Q: The target is a CsoR family transcriptional regulator from Selenomonadaceae.

Target sequence: MPREIQGTAHEHVMPDGTVVSHSHGHTHSHAQTEQVLRRIANVIGHMHGISNMVKEGRDCSDVLIQLSAVNASLRKLKVMILKDHVEHCVVDAIREGDTRTINKLNDALDKMME

Starting antibody Fv: VH: EVKLVESGGGLVKPGGSLKLSCAASGFTFDDGPMSWVRQTADKRLEWVASILASGLPYYSGSVKGRFTISRDIARNILYLQMSSLRSEDTAMYYCARLDLDGGPSYYWGQGTLVTVSA VL: DVVVTQTPLSLPVSLGDQASISCRSSQSVDPDDYVNTLEWYLQKPGQSPKLLIYKVSNRASGVPDRFSGSGSGTDFTLKISRVEAEDLGVYYCFQLYYHRFTFGGGTKLEIK

Modelled complex:
């Protein structure tokens, strides 16, 4: 069956009482979702390799070097996801003046920096 | 655009050694895995070896202990050092790059021919 | 060890016919799994293999909709609804299982 990937839609009540509906935020094209999942699979495969290194009794420093490489891969993936979020969500929120979306982005950035 | 160019193939006697090279361009070289895949005269495809962005290598059972995958990141070159060569190692050797960013699953070079014959 | 068996090894067809190629694996594939996945490739003479289908049933960019992949578990099928001259060549099924790459033996699609 075909899969659909659609953006999140929601409504805003303007100060004059009018209701406006739009879609923004977490819309991912099929190609972008596949990119993220392929990079996740690459990390999983790397971790599987590290598990084998541990089972084989490889030196702890070699294992730590590989774990550090996994951390770097995860940082690149987080940046990729955040950039996509910024491009779609913040642009729409700035055009509409909706600070809720900007606050959610700031919260996500704060959590990534923890 | 991604370009992969293999070289270093040739005729070698059983028990001999050969080092293949793959010159790469058009992508961040150490951002993802790269692989060697070979094709025998009967058109069978066989995975040979892979190396992750971190440098962690993996080998097929048929070549483990005889072949070494490595790379020169500064020059964007992937290597395959082949030792203790056998007649069944005769094949066209392809360099392949996993596309992490949504293209084909792998980009492939044109190959370099290795012939192991007495 | 993962074993991938492809049938038939040779598939003579007339242009316009439907063609069907089977792939069976000793290692089950989950269609939603990206670390254990099944793909189909076409190799035309003098060329490197080109991706047709990834993740069991998804057509790669530029692949005509006459190509379709299906299957689950250990049994998979590539179908060509109407064979054209440009479809001739050798077809391979391929399974990625974490780090292990396993190819089927190939199916030569040729004019009878």
């Amino acid at each position: 069956m075909p899969r659909e990937i659609q953006g999140t839609a929601h409504e805003h009540v303007m100060p004059d009482g009018t209701v406006v509906s739009h879609s923004h935020g977490h819309t991912h094209s099929h190609a972008q979702t596949e990119q993220v999942l392929r990079r996740i699979a690459n990390v999983i495969g790397h971790m599987h390799g590290i598990s084998n290194m541990v089972k084989e009794g490889r030196d702890c420093s070699d294992v730590l070097i590989q774990l550090s490489a996994v951390n770097a891969s995860l940082r690149k993936l987080k940046v990729m996801i955040l950039k996509d979020h910024v491009e779609h969500c913040v642009v729409d929120a700035i055009r509409e003046g909706d600070t809720r979306t900007i606050n959610k982005l700031n919260d996500a950035l704060d959590k990534m920096m923890e | 655009e991604v370009k992969l160019v293999e070289s270093g193939g040739g005729l070698v006697k059983p028990g001999g050694s050969l080092k293949l090279s793959c010159a790469a361009s058009g992508f961040t070289f150490d951002d993802g895995p790269m692989s060697w895949v070979r094709q025998t005269a009967d058109k069978r495809l066989e995975w040979v070896a892979s190396i992750l962005a971190s440098g962690l290598p993996y080998y097929s059972g048929s070549v483990k202990g005889r072949f070494t995958i490595s790379r020169d990141i500064a020059r964007n070159i992937l290597y395959l050092q082949m030792s203790s060569l056998r007649s069944e190692d005769t094949a066209m050797y392809y360099c392949a790059r996993l596309d992490l960013d949504g293209g084909p699953s792998y980009y492939w070079g044109q190959g370099t021919l290795v012939t192991v014959s007495a | 060890d993962v074993v991938v068996t492809q049938t038939p090894l040779s598939l003579p067809v007339s242009l316009g016919d439907q063609a069907s190629i089977s792939c069976r694996s000793s290692q089950s594939v989950d269609p939603d799994d990206y670390v254990n996945t099944l793909e189909w490739y076409l190799q035309k003479p003098g060329q490197s293999p080109k991706l047709l289908i990834y993740k069991v049933s998804n057509r790669a960019s530029g692949v005509p909709d006459r190509f379709s992949g299906s299957g689950s578990g250990t049994d998979f099928t590539l179908k060509i609804s109407r064979v054209e001259a440009e479809d001739l060549g050798v077809y391979y099924c391929f399974q990625l299982y974490y780090h292990r790459f396993t190819f089927g033996g190939g199916t030569k699609l040729e004019i009878k």

A: All structures and binding effects here are predictions, so experiments might show otherwise.

Q: Numbering sequentially along the antibody's heavy chain (HC) and light chain (LC), what happens with asparagine in place of HC Ser54 and leucine in place of LC Tyr98?

A: The serine hydrogen-bonds to target His46 and Gln66, and the tyrosine rests against target His48. This mutant is predicted to bind far worse than the starting design, our reference. No reliable binding arrangement emerges; a crowded serine site or a lost ring could be responsible.

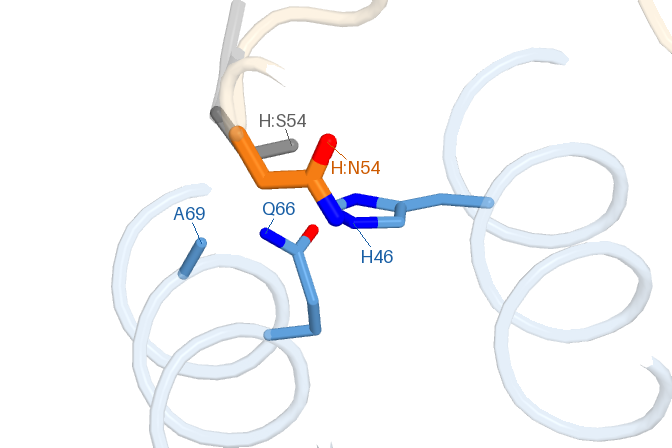
Asparagine in place of HC Ser54, overlaid on the reference pose, with the old side chain gray, the new orange, and target His46, Gln66 and Ala69 blue. These views use one predicted model apiece and draw its polar contacts as dashes; the text follows the consensus of the predictions, so the two can differ.

Q: What about leucine in place of HC Asp31 and isoleucine in place of HC Pro33?

A: The aspartate forms salt bridges with target Arg39 and Lys76, while the proline grazes target Asn42. The pair is predicted to be harmful. The new contacts are uncertain, but leucine cannot pair with those positive charges, which may contribute.

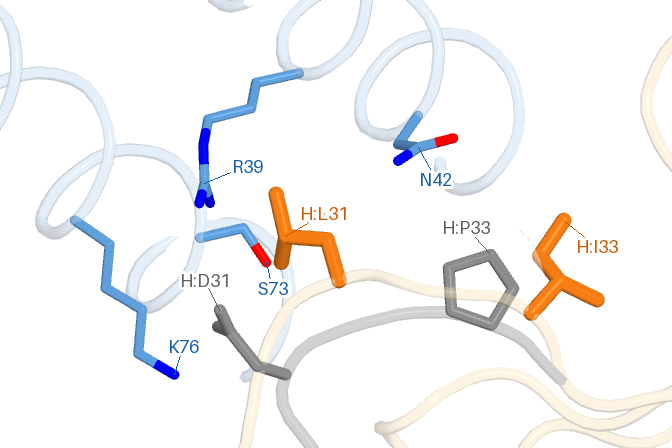
Leucine in place of HC Asp31 and isoleucine in place of HC Pro33, near target Arg39, Asn42 and Lys76.

Q: And glycine in place of HC Leu56, with alanine in place of HC Ser105?

A: The leucine lies against target Gly49, Met53 and Gln66; the serine just reaches target Arg38. Predicted binding is much worse, with no dependable pose. Glycine may leave the leucine's patch uncovered.

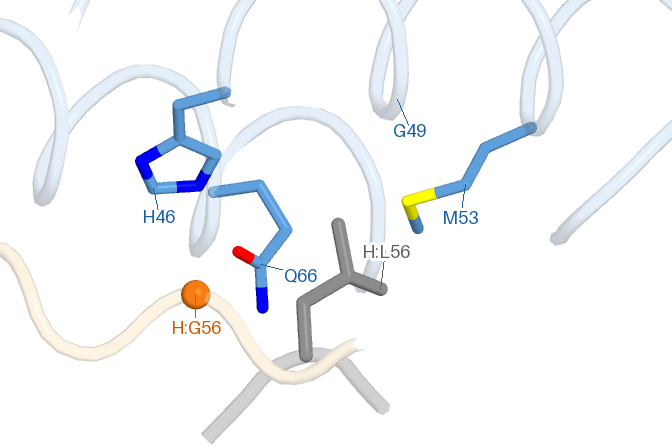
Glycine in place of HC Leu56, near target Gly49, Met53 and Gln66.

Q: How about isoleucine in place of HC Leu56 and tryptophan in place of LC Tyr54?

A: The leucine covers that same patch, and the framework tyrosine brushes target His30 and Glu34. The substitutions are predicted to be very harmful, leaving the antibody's placement unclear. Isoleucine branches nearer the backbone, so shape may matter, though the bulky tryptophan could also interfere.

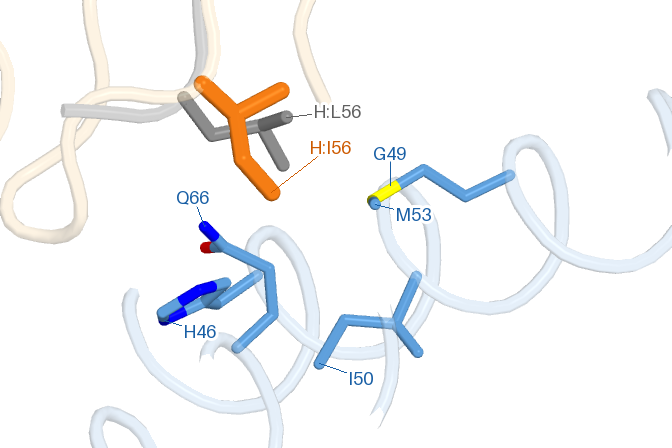
Isoleucine in place of HC Leu56, beside target Gly49, Ile50, Met53 and Gln66.

Q: What comes of leucine in place of LC Tyr34 and glycine in place of LC His99?

A: The tyrosine hydrogen-bonds to target Glu34 and leans on it and Leu37. The histidine sits against target Gly45, bonding to its backbone. This mutant is predicted to bind far worse. It finds no convincing pose, perhaps because neither new side chain can hydrogen-bond.

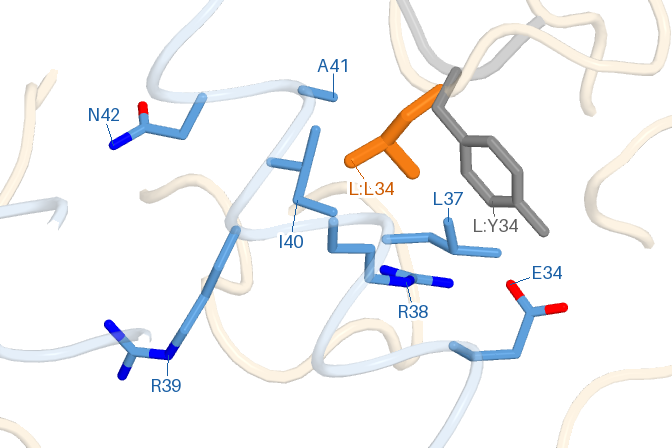
Leucine in place of LC Tyr34, overlaid on the reference pose near target Glu34, Leu37 and Arg38.

Q: And serine in place of HC Leu56, with arginine in place of LC Tyr54?

A: The leucine covers the target's Met53 patch, while the tyrosine skims target His30 and Glu34. The combination is predicted to be strongly harmful. Its geometry is unresolved, but small, polar serine probably replaces leucine's packing poorly.

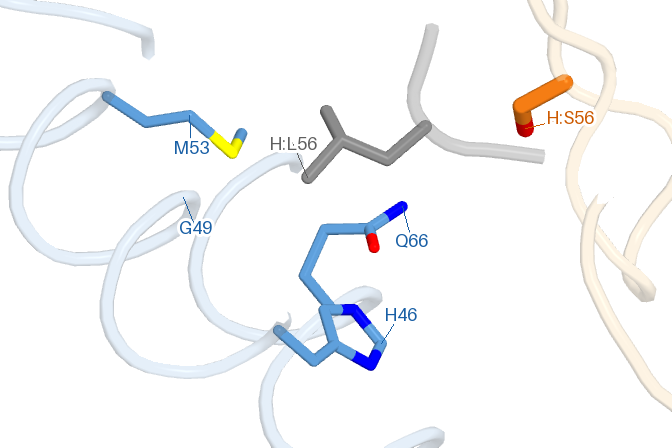
Serine in place of HC Leu56, superimposed on the reference pose by target Gly49, Met53 and Gln66.

Q: What about glutamate in place of HC Asp101 and phenylalanine in place of LC Tyr98?

A: The aspartate has a backbone hydrogen bond to target Gln35 and a salt bridge with target Arg39; the tyrosine meets target His48. The mutant is predicted to bind better and becomes the reference. The new residues keep those contacts, consistent with preserved charge and ring shape, so the contacts do not explain the gain.

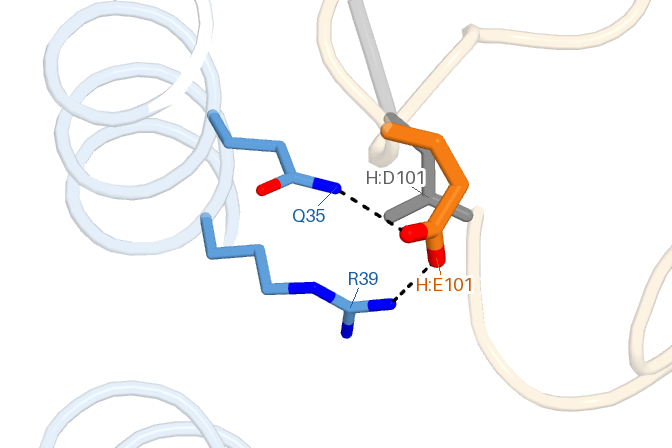
Glutamate in place of HC Asp101, with target Gln35 and Arg39.

Q: How do histidine in place of HC Pro33 and serine in place of HC Leu56 fare?

A: The proline lightly contacts target Asn42, and the leucine fits against target Gly49, Met53 and Gln66. Binding is predicted to be far worse, without a trustworthy pose. Lost leucine packing is again plausible, although removing proline could also alter its loop.

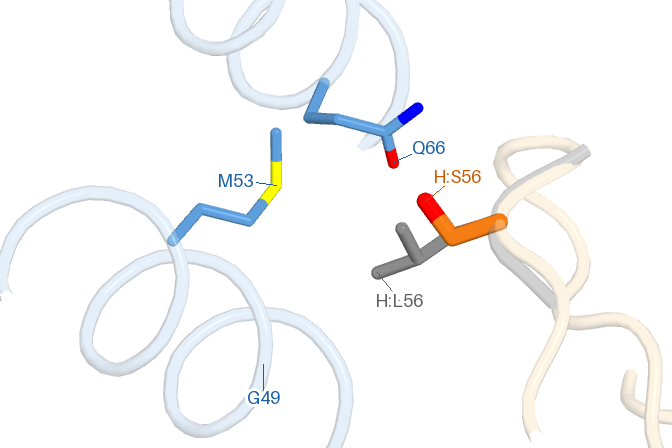
Serine in place of HC Leu56, overlaid on the reference pose near target Gly49, Met53 and Gln66.

Q: And threonine in place of HC Ser54, with tyrosine in place of LC Asn58?

A: The serine bonds to target His46 and Gln66, whereas the asparagine has no lasting target contact. Together the substitutions are predicted to be very harmful. New contacts cannot be assigned; threonine keeps a hydroxyl, but its extra methyl may disturb the bonding geometry.

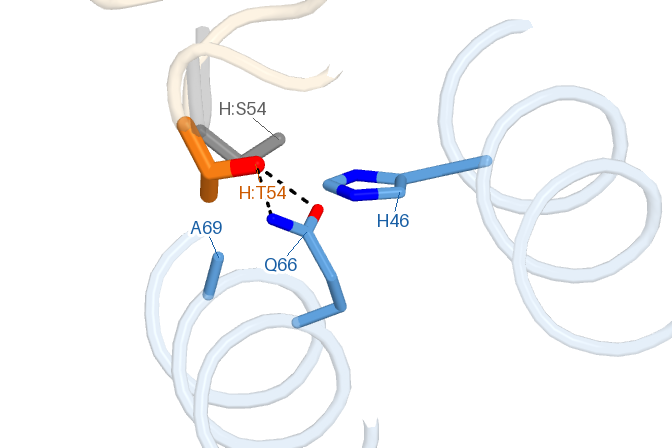
Threonine in place of HC Ser54, beside target His46, Gln66 and Ala69.

Q: What of glutamate in place of HC Asp31 and leucine in place of HC Ser54?

A: The aspartate pairs with target Arg39 and Lys76, and the serine with target His46 and Gln66. This mutant is predicted to bind worse. Glutamate packs and pairs with Lys76 only, while leucine meets target Ile65 and Ala69 and makes a backbone hydrogen bond to Gln66. That packing apparently fails to repay the lost Arg39 and His46 interactions.

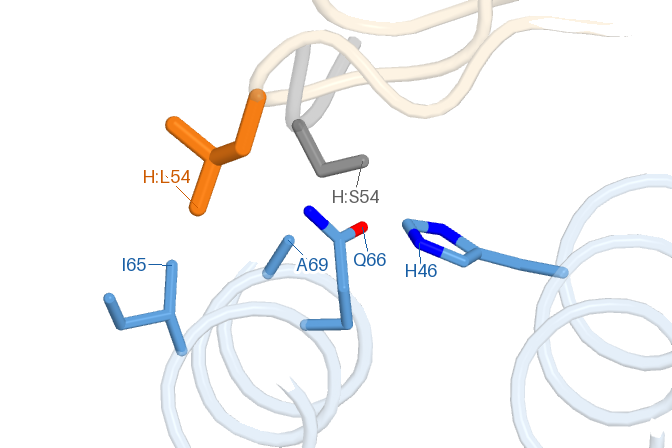
Leucine in place of HC Ser54, among target His46, Ile65, Gln66 and Ala69.

Q: What about valine in place of LC Tyr34 and glutamine in place of LC Tyr54?

A: In this reference, LC Tyr34 hydrogen-bonds to target Glu34 and lies along it, Leu37 and Arg38. LC Tyr54 bonds to target His30. Predicted binding is much worse, and the pose is uncertain. Valine probably cannot span the helix surface that the ring covers.

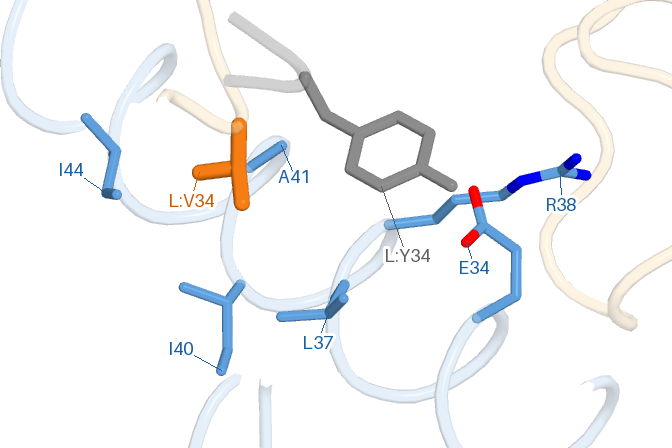
Valine in place of LC Tyr34, near target Glu34, Leu37 and Arg38.

Q: And histidine in place of both HC Leu100 and LC Phe98?

A: The leucine presses against target Arg39, and the phenylalanine against target His48. The pair is predicted to be highly harmful. No clear arrangement emerges; histidine may be too polar for either packing role.

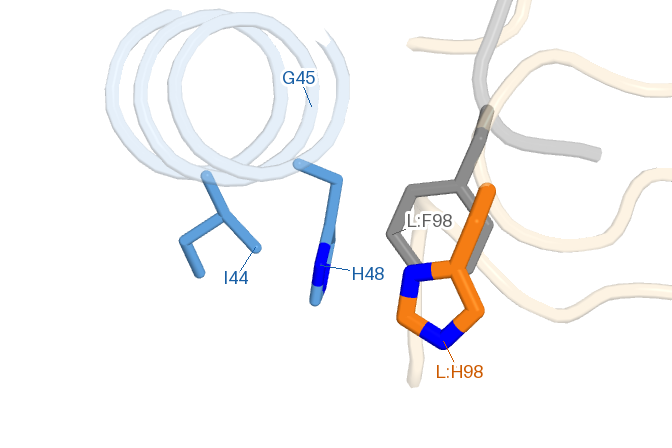
Histidine in place of LC Phe98, by target Ile44, Gly45 and His48.

Q: How about aspartate in place of HC Gly102 and tyrosine in place of LC Phe98?

A: The glycine grazes target Ala31 and Gln35, and the phenylalanine rests on target His48. Predicted to bind better, this mutant becomes the reference. The restored tyrosine keeps the His48 contact and the aspartate only brushes Gln35, which leaves the improvement unexplained.

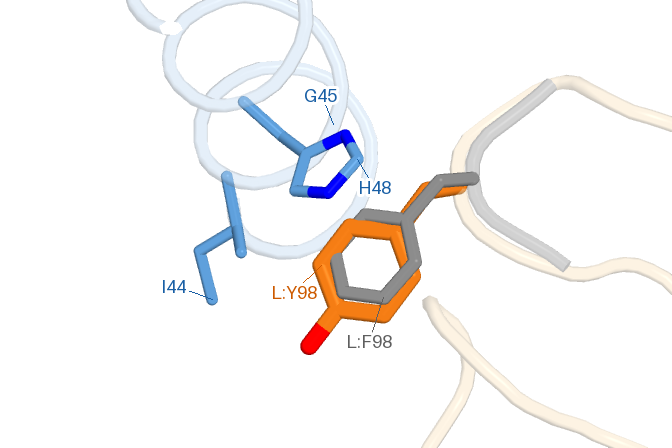
Tyrosine in place of LC Phe98, by target Ile44, Gly45 and His48.

Q: What happens with histidine in place of LC Lys55 and asparagine in place of LC His99?

A: The lysine forms a salt bridge with target Glu34. LC His99 now bonds to the backbone of target Asn42 and contacts that residue and Gly45. The mutant is predicted to bind far worse. The new histidine scarcely reaches Glu34, and the asparagine lies against Gly45, bonding to its backbone. Elsewhere, LC Tyr54 gains packing against target Glu34, but HC Asp31 loses target Arg39. The missing salt bridges are a likely cost.

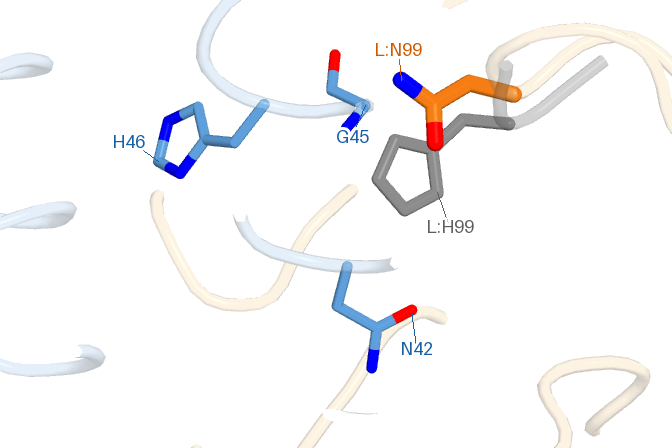
Asparagine in place of LC His99, with target Asn42, Gly45 and His46.

Q: And aspartate in place of HC Phe29, with asparagine in place of HC Glu101?

A: The phenylalanine makes no persistent target contact. The glutamate has a backbone bond to target Gln35 and a salt bridge with target Arg39. The substitutions are predicted to be helpful, and both enter the reference. Asparagine keeps the backbone bond and hydrogen-bonds to Arg39, which the aspartate just reaches. HC Asp30 gains a salt bridge with target Lys76, HC Asp31 packs against that lysine, and HC Leu100 gains contact with target Asn42. The benefit may come from the loops settling differently.

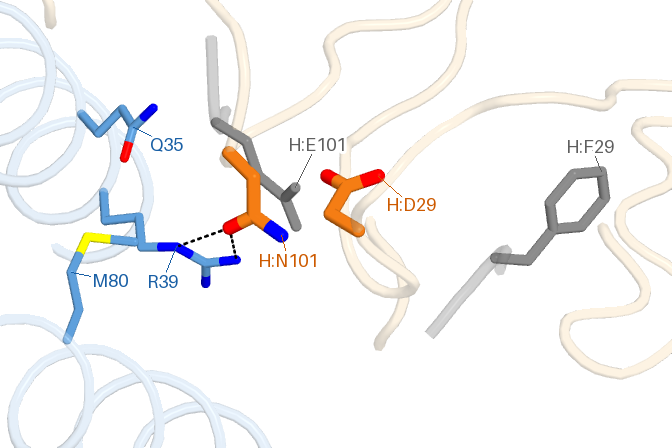
Asparagine in place of HC Glu101 and aspartate in place of HC Phe29, with target Gln35, Arg39 and Met80.

Q: What about lysine in place of HC Asp102 and tyrosine in place of LC Leu96?

A: Neither old residue steadily touches the target in this reference. The pair is predicted to be harmless, with binding about unchanged, and the reference stays. Lysine grazes target Arg38 and tyrosine makes no stable contact, so both positions probably contribute little directly.

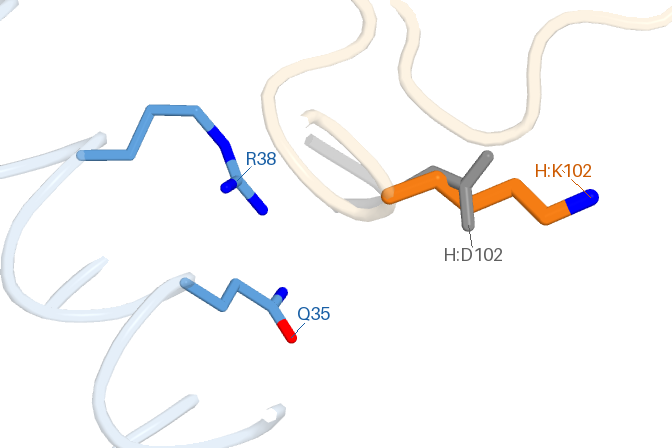
Lysine in place of HC Asp102, near target Gln35 and Arg38.

Q: Which design is best overall?

A: It carries aspartate in place of HC Phe29, asparagine in place of HC Asp101 and aspartate in place of HC Gly102, with the original LC. It is predicted to bind far better than the start, with a confidently modelled interface.

Its sequence: VH: EVKLVESGGGLVKPGGSLKLSCAASGFTDDDGPMSWVRQTADKRLEWVASILASGLPYYSGSVKGRFTISRDIARNILYLQMSSLRSEDTAMYYCARLDLNDGPSYYWGQGTLVTVSA VL: DVVVTQTPLSLPVSLGDQASISCRSSQSVDPDDYVNTLEWYLQKPGQSPKLLIYKVSNRASGVPDRFSGSGSGTDFTLKISRVEAEDLGVYYCFQLYYHRFTFGGGTKLEIK

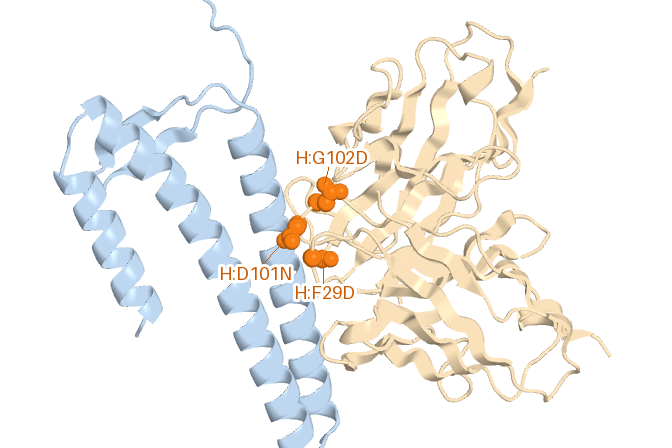
The whole final complex, with the target pale blue, the antibody pale orange and side chains that differ from the start as orange spheres.

Q: What does this target want from a binder?

A: The substitutions come in pairs, so individual preferences are inferences. The predictions favor aspartates at HC 30 and 31 facing the target's basic Lys76 and Arg39 region, a small serine at HC 54 bonding to target His46 and Gln66, and leucines at HC 56 and 100 for packing. HC 101 suits a polar partner for target Arg39, not necessarily a charged one.

On the LC, they favor Tyr34 along the target helix, Lys55 opposite target Glu34, tyrosine or phenylalanine at 98 against target His48, and His99 over target Gly45. They disfavor enlarging HC Ser54, shrinking or reshaping HC Leu56, trading LC Tyr34 for an aliphatic residue, or giving up the salt bridges of HC Asp31 and LC Lys55. There appears to be more freedom at the margins, at HC 29 and 102.